Mutating a minibinder against a LysR substrate-binding domain

The target is a LysR substrate-binding domain-containing protein from Alphaproteobacteria.

Target sequence: MFAPLVLPFLQRFPAVAIDLVTEGRLVDIVGDGFDFGIRSRDLVPSDMIAVPLGPPRRHVVVAAPAYVAAHGRPLVPPDLHAHECIRIRLPNGALLHWRFEKDGRPLQIDVPGRLTLDEASLSRIAVLDAAGIGFFMESDVRDDLAAGRLEPVLADWLPRQSPLCLYYPGRRHPSAAFTAFVDMARAAAKAAA

Starting binder: MSENIELKAKRLELLLEVLQEIVDVFGKYDEDEEFKVRIEEEKDEDDGEPIFVLRIKISNINN

In silico complex, binder last:
């Protein structure tokens, strides 16, 4: 739901325009002329300058204690195929793939479930009501975990977390606007550290 | 710094805030999301003031 988050901001600052193109549109097949990319730090090429754009993203898999009592606890990610999982539809329309990693080996589960939701707050309500197992940003369920309303499952299987980083080549001479923008991003990242 | 420099700096700070919000929405769950971004400076047709255009392409690295 990016429009409700962005529109009030744009209305306050008419000197900013946004042209957003999402995957699944083939209009920008030959996409040259970009100033920088944003990826997880682990995926940034080593010859690029990288600037963090926030804290590491932490994901958790959780269930209500009542769900676990009634249905058992998954012990490994493939066990999720025998559980009710709350599936997440991403803003681009695709279903979220639940990604796991143990001992450096990645594993992806396309979880089963009768409920698919596109908003974390709705998914949280469903999981709190013991409708199934959910996948969240840790920050979305931090208070529920602390209060014992939700409990983690598969915690040993969650991947290492990396921040998203802005990245660009160091030897290109970008526009003045880009240079000023990157200087601000560096200052914001240092202030957050 | 001159007033134009301060105004331009404020506009660029706002671009960073907008970019971070878009990245938070689209990159919340998917670690293989890639964002390619271009910042352009244009002039408003009505008053000639500079406008910053934030062009964003969102794609999955594995697709």
């Amino acid at each position: 739901m990016f429009a409700p988050l962005v529109l009030p901001f744009l209305q306050r600052f008419p000197a900013v325009a946004i042209d957003l193109v999402t995957e699944g549109r083939l209009v920008d097949i030959v996409g040259d002329g970009f100033d920088f990319g944003i990826r997880s730090r682990d995926l940034v090429p080593s010859d690029m300058i990288a600037v963090p754009l926030g804290p590491p993203r932490r994901h958790v898999v959780v269930a209500a204690p009542a769900y676990v009592a009634a249905h058992g606890r998954p012990l490994v990610p493939p066990d999720l195929h025998a559980h009710e999982c709350i599936r997440i539809r991403l803003p681009n329309g695709a279903l979220l793939h639940w990604r796991f990693e143990k001992d450096g080996r990645p594993l992806q589960i396309d979880v089963p479930g009768r409920l698919t939701l596109d908003e974390a707050s709705l998914s949280r309500i469903a999981v709190l009501d013991a409708a199934g197992i959910g996948f969240f940003m840790e920050s979305d369920v931090r208070d529920d975990l602390a209060a014992g309303r939700l409990e983690p499952v598969l915690a040993d299987w969650l991947p290492r977390q990396s921040p998203l980083c802005l990245y660009y080549p160091g030897r290109r001479h970008p526009s003045a606007a880009f240079t000023a923008f990157v200087d601000m991003a560096r200052a914001a990242a240092k202030a957050a550290a | 710094m001159s007033e134009n420099i301060e105004l331009k700096a404020k506009r660029l700070e706002l671009l960073l805030e907008v970019l971070q919000e878009i990245v938070d929405v689209f990159g919340k769950y998917d670690e293989d999301e890639e964002f390619k971004v271009r910042i352009e400076e244009e002039k408003d047709e009505d008053d000639g003031e500079p406008i910053f255009v934030l062009r964003i392409k969102i794609s999955n690295i594995n697709n």

All structures here are computer-generated, and their binding effects are predicted rather than measured.

1. Does Ala9Phe/Leu14Asp/Leu15Ala/Lys28Arg leave predicted binding intact? Result: Yes, it is essentially untouched, and the starting design remains the running best. In the binder's helix, Asp14 loses leucine's contact with target Phe13, and Ala15 only grazes target Phe181. The pose shifts, and the binder's new Phe9 meets target Val16, so gains may offset losses.

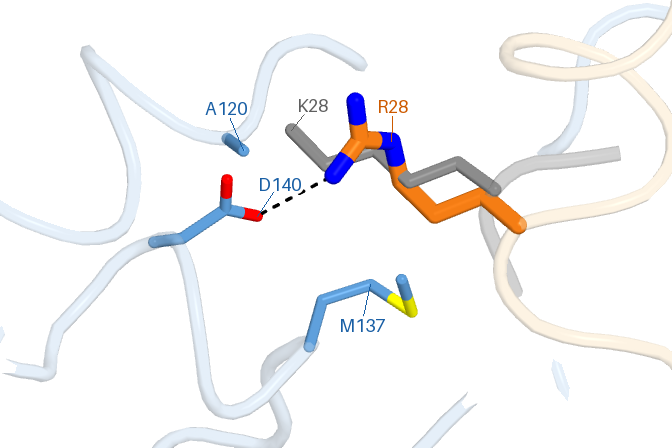
Lys28Arg near target Ala120, Met137 and Asp140, with the old side chain gray, the new one orange and target residues blue. Here and below, any dashes link polar atoms that lie close in one sampled model; some don't hold up in repeat predictions, and the text doesn't count them.

2. Compared with the running best, does Tyr29Ser/Arg38Gln improve predicted binding? Result: No, it declines sharply, and the variant cannot be placed reliably. The binder's loop residue Tyr29 normally nestles among target Ile88, Leu90, Leu96, Phe135 and Phe136. Serine is probably too small and polar for this pocket, though losing the binder's Arg38, which hydrogen-bonds to target Gly33, may also matter.

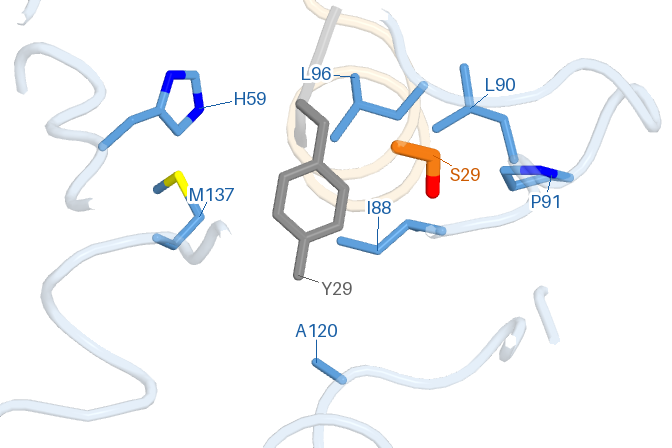
Tyr29Ser laid onto the earlier pose, near target Ile88, Leu90 and Leu96.

3. If the binder carried Lys36Leu, would its predicted binding get stronger? Result: No, it would stay about the same, and the mutation is not kept. On the binder's second strand, leucine touches target Phe34 as lysine did, and adds target Val27. Lysine's charge seems dispensable here.

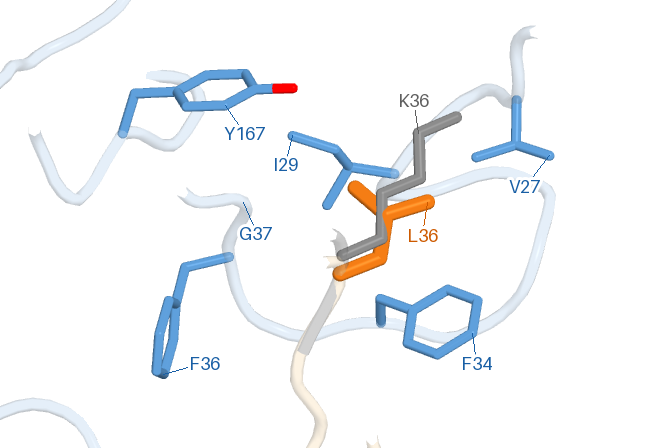
Lys36Leu near target Val27, Ile29 and Phe34.

4. Is it true that Leu15Asn/Lys28Arg/Phe35His/Phe52Ile would leave predicted binding unaffected? Result: No, it would drop steeply, with no dependable pose. The binder's Leu15 lies against target Val16 and Phe181, and its Phe35 against target Ile38. Polar replacements plausibly suit these oily surfaces poorly, but no one mutation can be blamed.

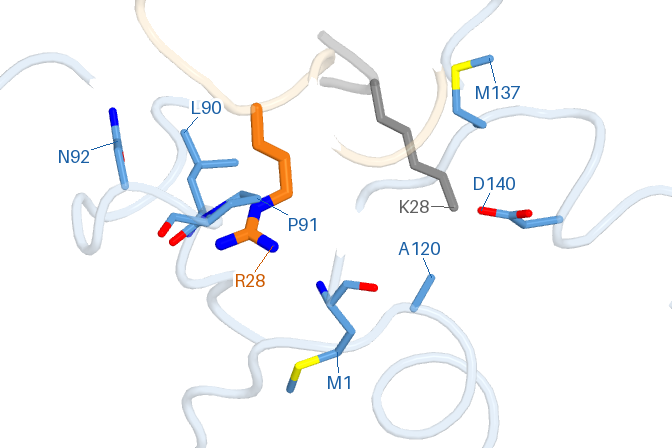
Lys28Arg laid onto the earlier pose, near target Met137 and Asp140.

5. Does Leu14Phe/Tyr29Phe/Phe52Asp/Lys57Gln preserve predicted binding? Result: No, it impairs it, and the pose is uncertain. Binder position 29 keeps its ring but loses its hydroxyl. The binder's Phe52 pairs through its backbone with target Ala15 and Ala17, and aspartate, a poor strand former, could unsettle that pairing. The cause remains unresolved.

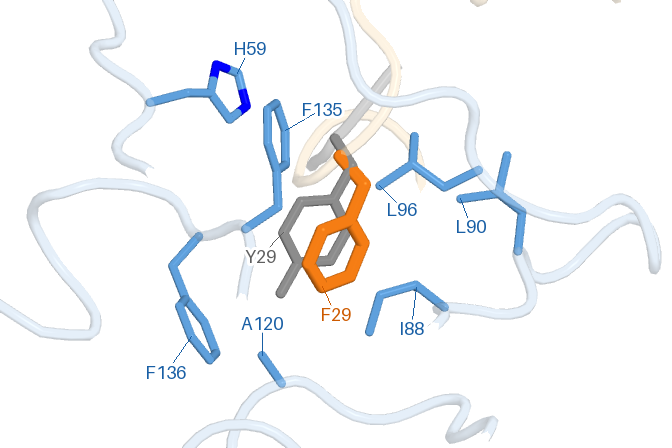
Tyr29Phe near target Ile88, Leu90, Leu96 and Phe135.

6. Against the running best, does Leu14Tyr/Glu21Leu/Val23Met/Val37Phe improve predicted binding? Result: No, it falls a long way, and no trustworthy complex emerges. The binder's Val37 forms backbone hydrogen bonds with target Asp35 and Phe36 and rests against the latter. A bulky ring might crowd this junction, as might methionine at binder position 23, near target Ile38.

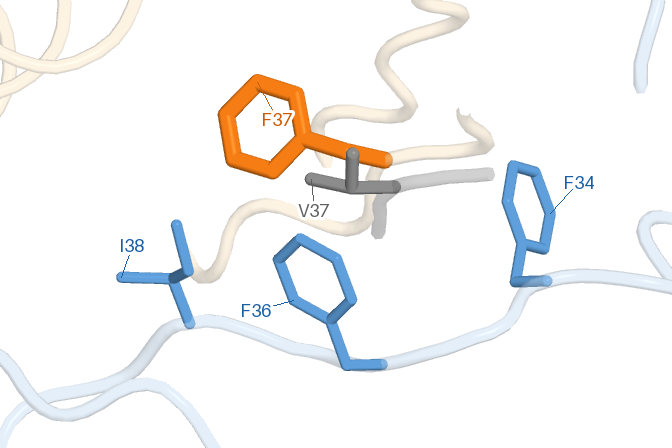
Val37Phe laid onto the earlier pose, near target Phe34, Phe36 and Ile38.

7. With Leu15His/Val25Ile, would predicted binding get stronger? Result: No, it would weaken greatly, leaving the binder's placement in doubt. Isoleucine is a modest change to the binder's Val25, beside target Leu5. Histidine is the likelier culprit because, like asparagine in round 4, it brings polar atoms toward target Val16 and Phe181.

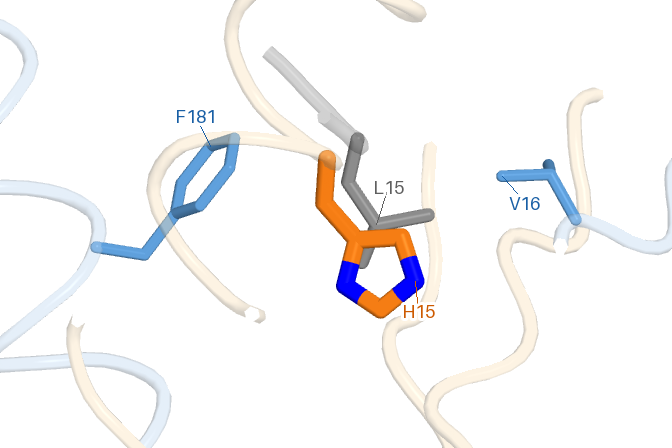
Leu15His near target Val16 and Phe181.

8. Is it true that Lys28Arg alone would leave predicted binding unaffected? Result: No, it would rise, and this variant becomes the running best. Like lysine, arginine in this binder loop forms a salt bridge with target Asp140, leans on target Met137 and hydrogen-bonds through its backbone to target His59. Unchanged partners do not explain the gain, though arginine's broad charged tip may engage the aspartate better.

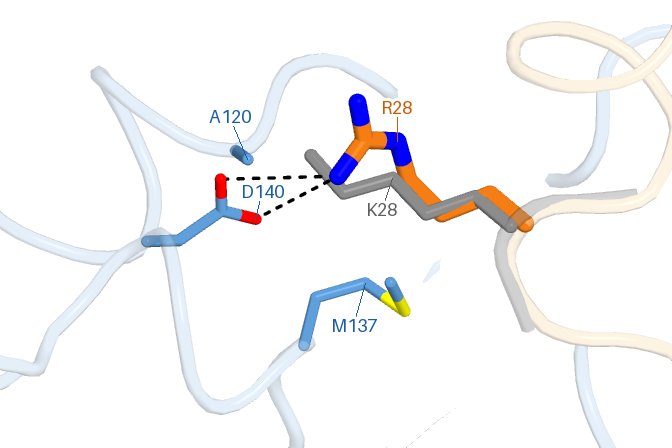
Lys28Arg near target Ala120, Met137 and Asp140.

9. Does Ala9Val/Arg28Ser/Lys36Glu/Leu54Thr leave predicted binding intact? Result: No, it impairs it severely, and the model offers no convincing pose. Serine at binder position 28 cannot form the salt bridge with target Asp140. That is a plausible cost, but the charge reversal beside target Phe34 and the other mutations could contribute.

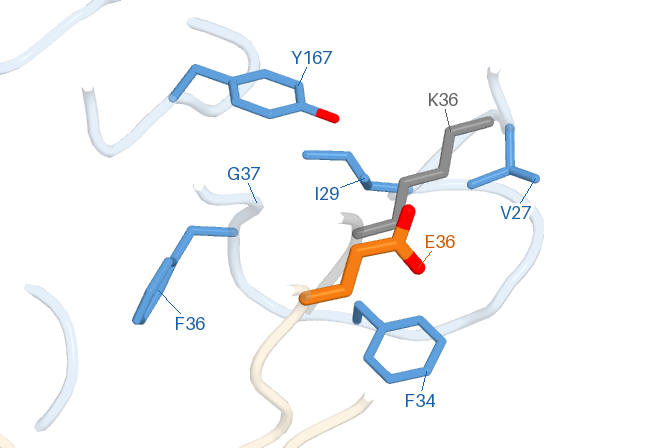
Lys36Glu near target Val27, Ile29 and Phe34.

10. Compared with the running best, does Leu16Phe improve predicted binding? Result: Yes, it improves, and the mutation is carried forward. This residue of the binder's helix retains its contacts with target Phe181, Met184 and Ala185 and now reaches target Leu53. The larger ring probably fills the hydrophobic patch more fully, although the binder's Glu34 loses a hydrogen bond to target Tyr167.

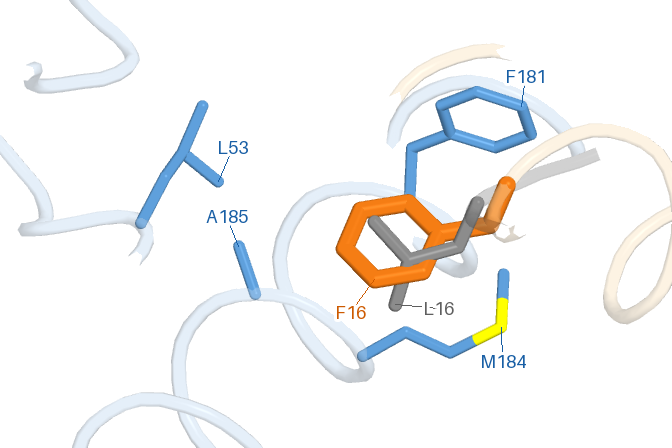
Leu16Phe near target Leu53, Phe181, Met184 and Ala185.

11. If the binder carried Val25Arg/Glu34Asp, would its predicted binding get stronger? Result: Yes, it would, and both mutations join the running best. The binder's Arg25 trades valine's contact with target Leu5 for a hydrogen bond to the backbone of target Met1. On the binder's second strand, the shorter Asp34 keeps the salt bridge with target Arg39, touches target Leu26 and restores the bond to target Tyr167. Either mutation could account for the gain.

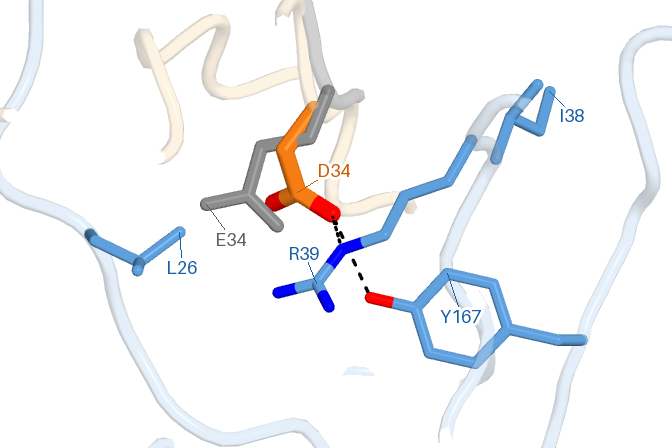
Glu34Asp near target Leu26, Arg39 and Tyr167.

12. Is it true that Tyr29Asp/Asp34Tyr would leave predicted binding unaffected? Result: No, it would drop heavily, and no pose can be trusted. The swap aims a negative charge at the hydrophobic pocket around target Ile88 and Leu96 and removes the acid paired with target Arg39. Both sites probably suffer.

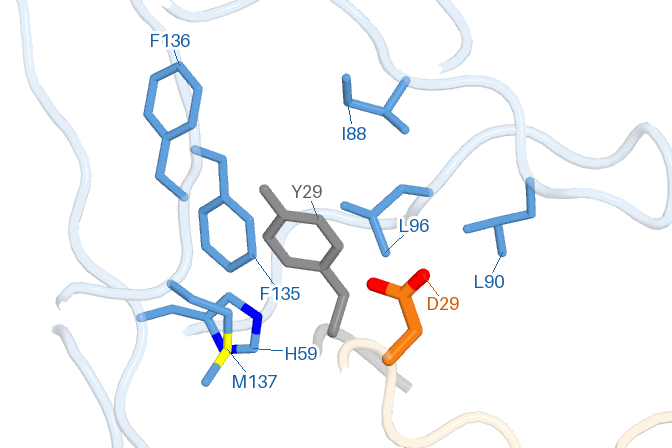
Tyr29Asp near target Ile88, Leu90, Leu96 and Phe135.

13. Does Leu12Phe preserve predicted binding? Result: Yes, it is essentially unchanged, so the running best stands. In the binder's helix, the ring adds target Ala180 and Met184 to leucine's partners, Ala177 and Phe181. However, the pose shifts and the binder's neighboring Arg11 and Glu13 lose contacts, perhaps cancelling the benefit.

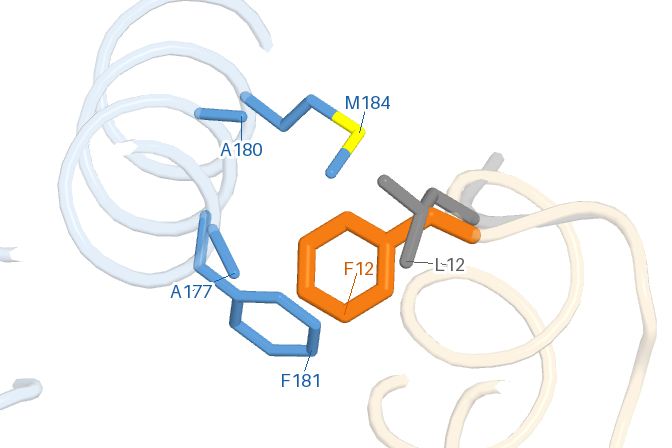
Leu12Phe near target Ala177, Ala180, Phe181 and Met184.

14. Against the running best, does Phe26Val/Arg28Lys/Glu33Pro/Arg38Ala improve predicted binding? Result: No, it declines. In the binder, Val26 loses the ring's contacts with target Thr22 and Pro91, Lys28 keeps only its salt bridge with target Asp140, and Ala38 cannot make arginine's bond to target Gly33. The binder's Tyr29 also slips from target Phe135 and Phe136, suggesting a loosened loop despite Pro33 newly touching target Leu164.

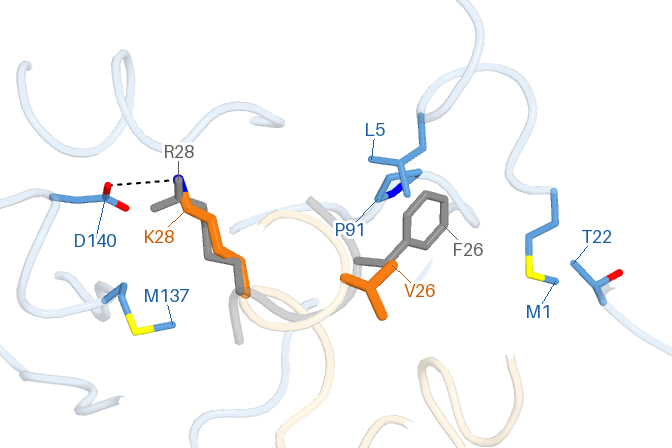
Arg28Lys and Phe26Val near target Thr22, Pro91, Met137 and Asp140.

15. With Ile39His, would predicted binding get stronger? Result: No, it would weaken instead. Histidine on the binder's second strand keeps the backbone bond to target Asp35 and still meets target Ala177 and Phe181, but loses target Phe36. This hydrophobic corner appears to prefer a branched, nonpolar side chain.

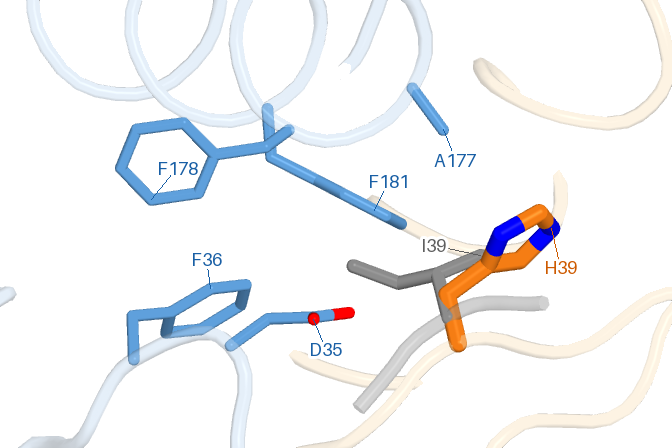
Ile39His near target Asp35, Phe36, Ala177 and Phe181.

16. Is it true that Asn4Tyr/Leu12Ile/Lys36Leu/Lys57Leu would leave predicted binding unaffected? Result: No, it would rise, and all four mutations are carried forward. The pose shifts, and the binder's previously unengaged position 4 now pairs through its backbone with target Val21 and touches target Gly24 and Ile29. The binder's Ile12 adds target Ala180 and Met184, while its Leu57 exchanges target Val21, Val27 and Phe34 for Ile29. Leu36 gives up hydrogen bonds that the binder's lysine had by this stage, but removes a positive charge near target Arg39. Since Lys36Leu alone changed little in round 3, the gain may depend on the other mutations.

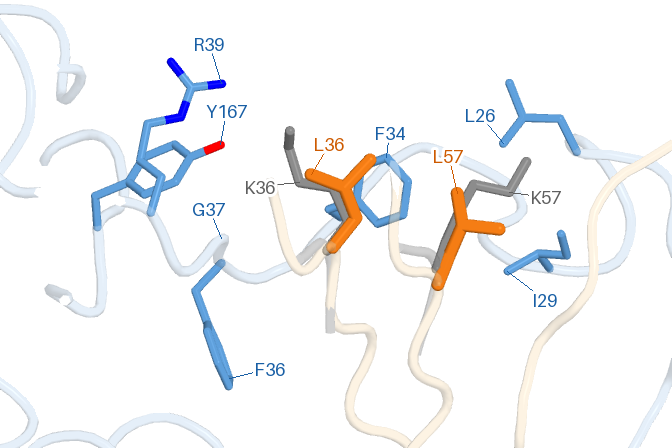
Lys36Leu and Lys57Leu near target Ile29, Phe34, Arg39 and Tyr167.

17. Does Phe16Met/Phe26Val/Arg28Lys/Ile56Met leave predicted binding intact? Result: No, it impairs it. The binder's Met16 loses target Met184, its Val26 loses target Leu5 and Pro91, and its Met56 finds no steady partner. Lys28 keeps arginine's contacts but undoes the mutation favored in round 8. Shedding two aromatic rings probably contributes, though no mutation is isolated.

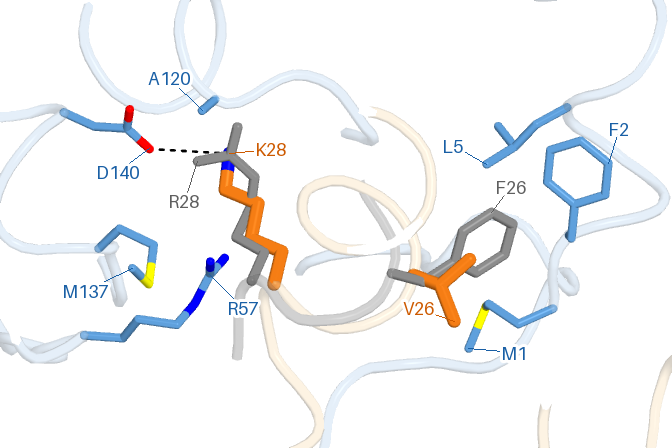
Arg28Lys and Phe26Val near target Leu5, Met137 and Asp140.

The best design overall comes from round 16. It carries Asn4Tyr/Leu12Ile/Leu16Phe/Val25Arg/Lys28Arg/Glu34Asp/Lys36Leu/Lys57Leu, has a confidently modelled interface, and is predicted to bind far better than the start.

Final binder: MSEYIELKAKRIELLFEVLQEIVDRFGRYDEDEDFLVRIEEEKDEDDGEPIFVLRILISNINN

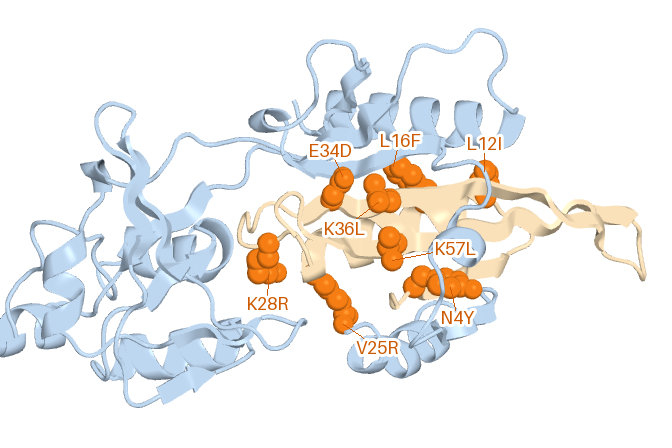
The final complex, with the target pale blue, the binder pale orange and side chains that differ from the start as orange spheres.

The predictions favor a binder that covers the target's hydrophobic surface around Phe36, Phe181 and Met184 with nonpolar side chains at positions 12, 15, 16, 19 and 39. Single mutations support phenylalanine over leucine at 16 and isoleucine over histidine at 39, while extra bulk at 12 brings no clear gain. Backbone pairing also carries the modelled interface: binder residues 35, 37 and 39 run along target Asp35 to Ile38, and in the final pose binder residues 4, 6 and 8 run along target Ala17 to Val21.

The predictions also favor arginine at binder position 28, facing target Asp140, and an acid at 34, facing target Arg39. The binder's aromatic Phe26, near target Pro91, and Tyr29, in the pocket around target Leu90 and Leu96, appear worth keeping, although both were only mutated alongside other residues. The changes to avoid, on the same computed evidence, are shrinking those rings, removing either salt bridge, and placing polar side chains at binder positions 15, 29 or 39.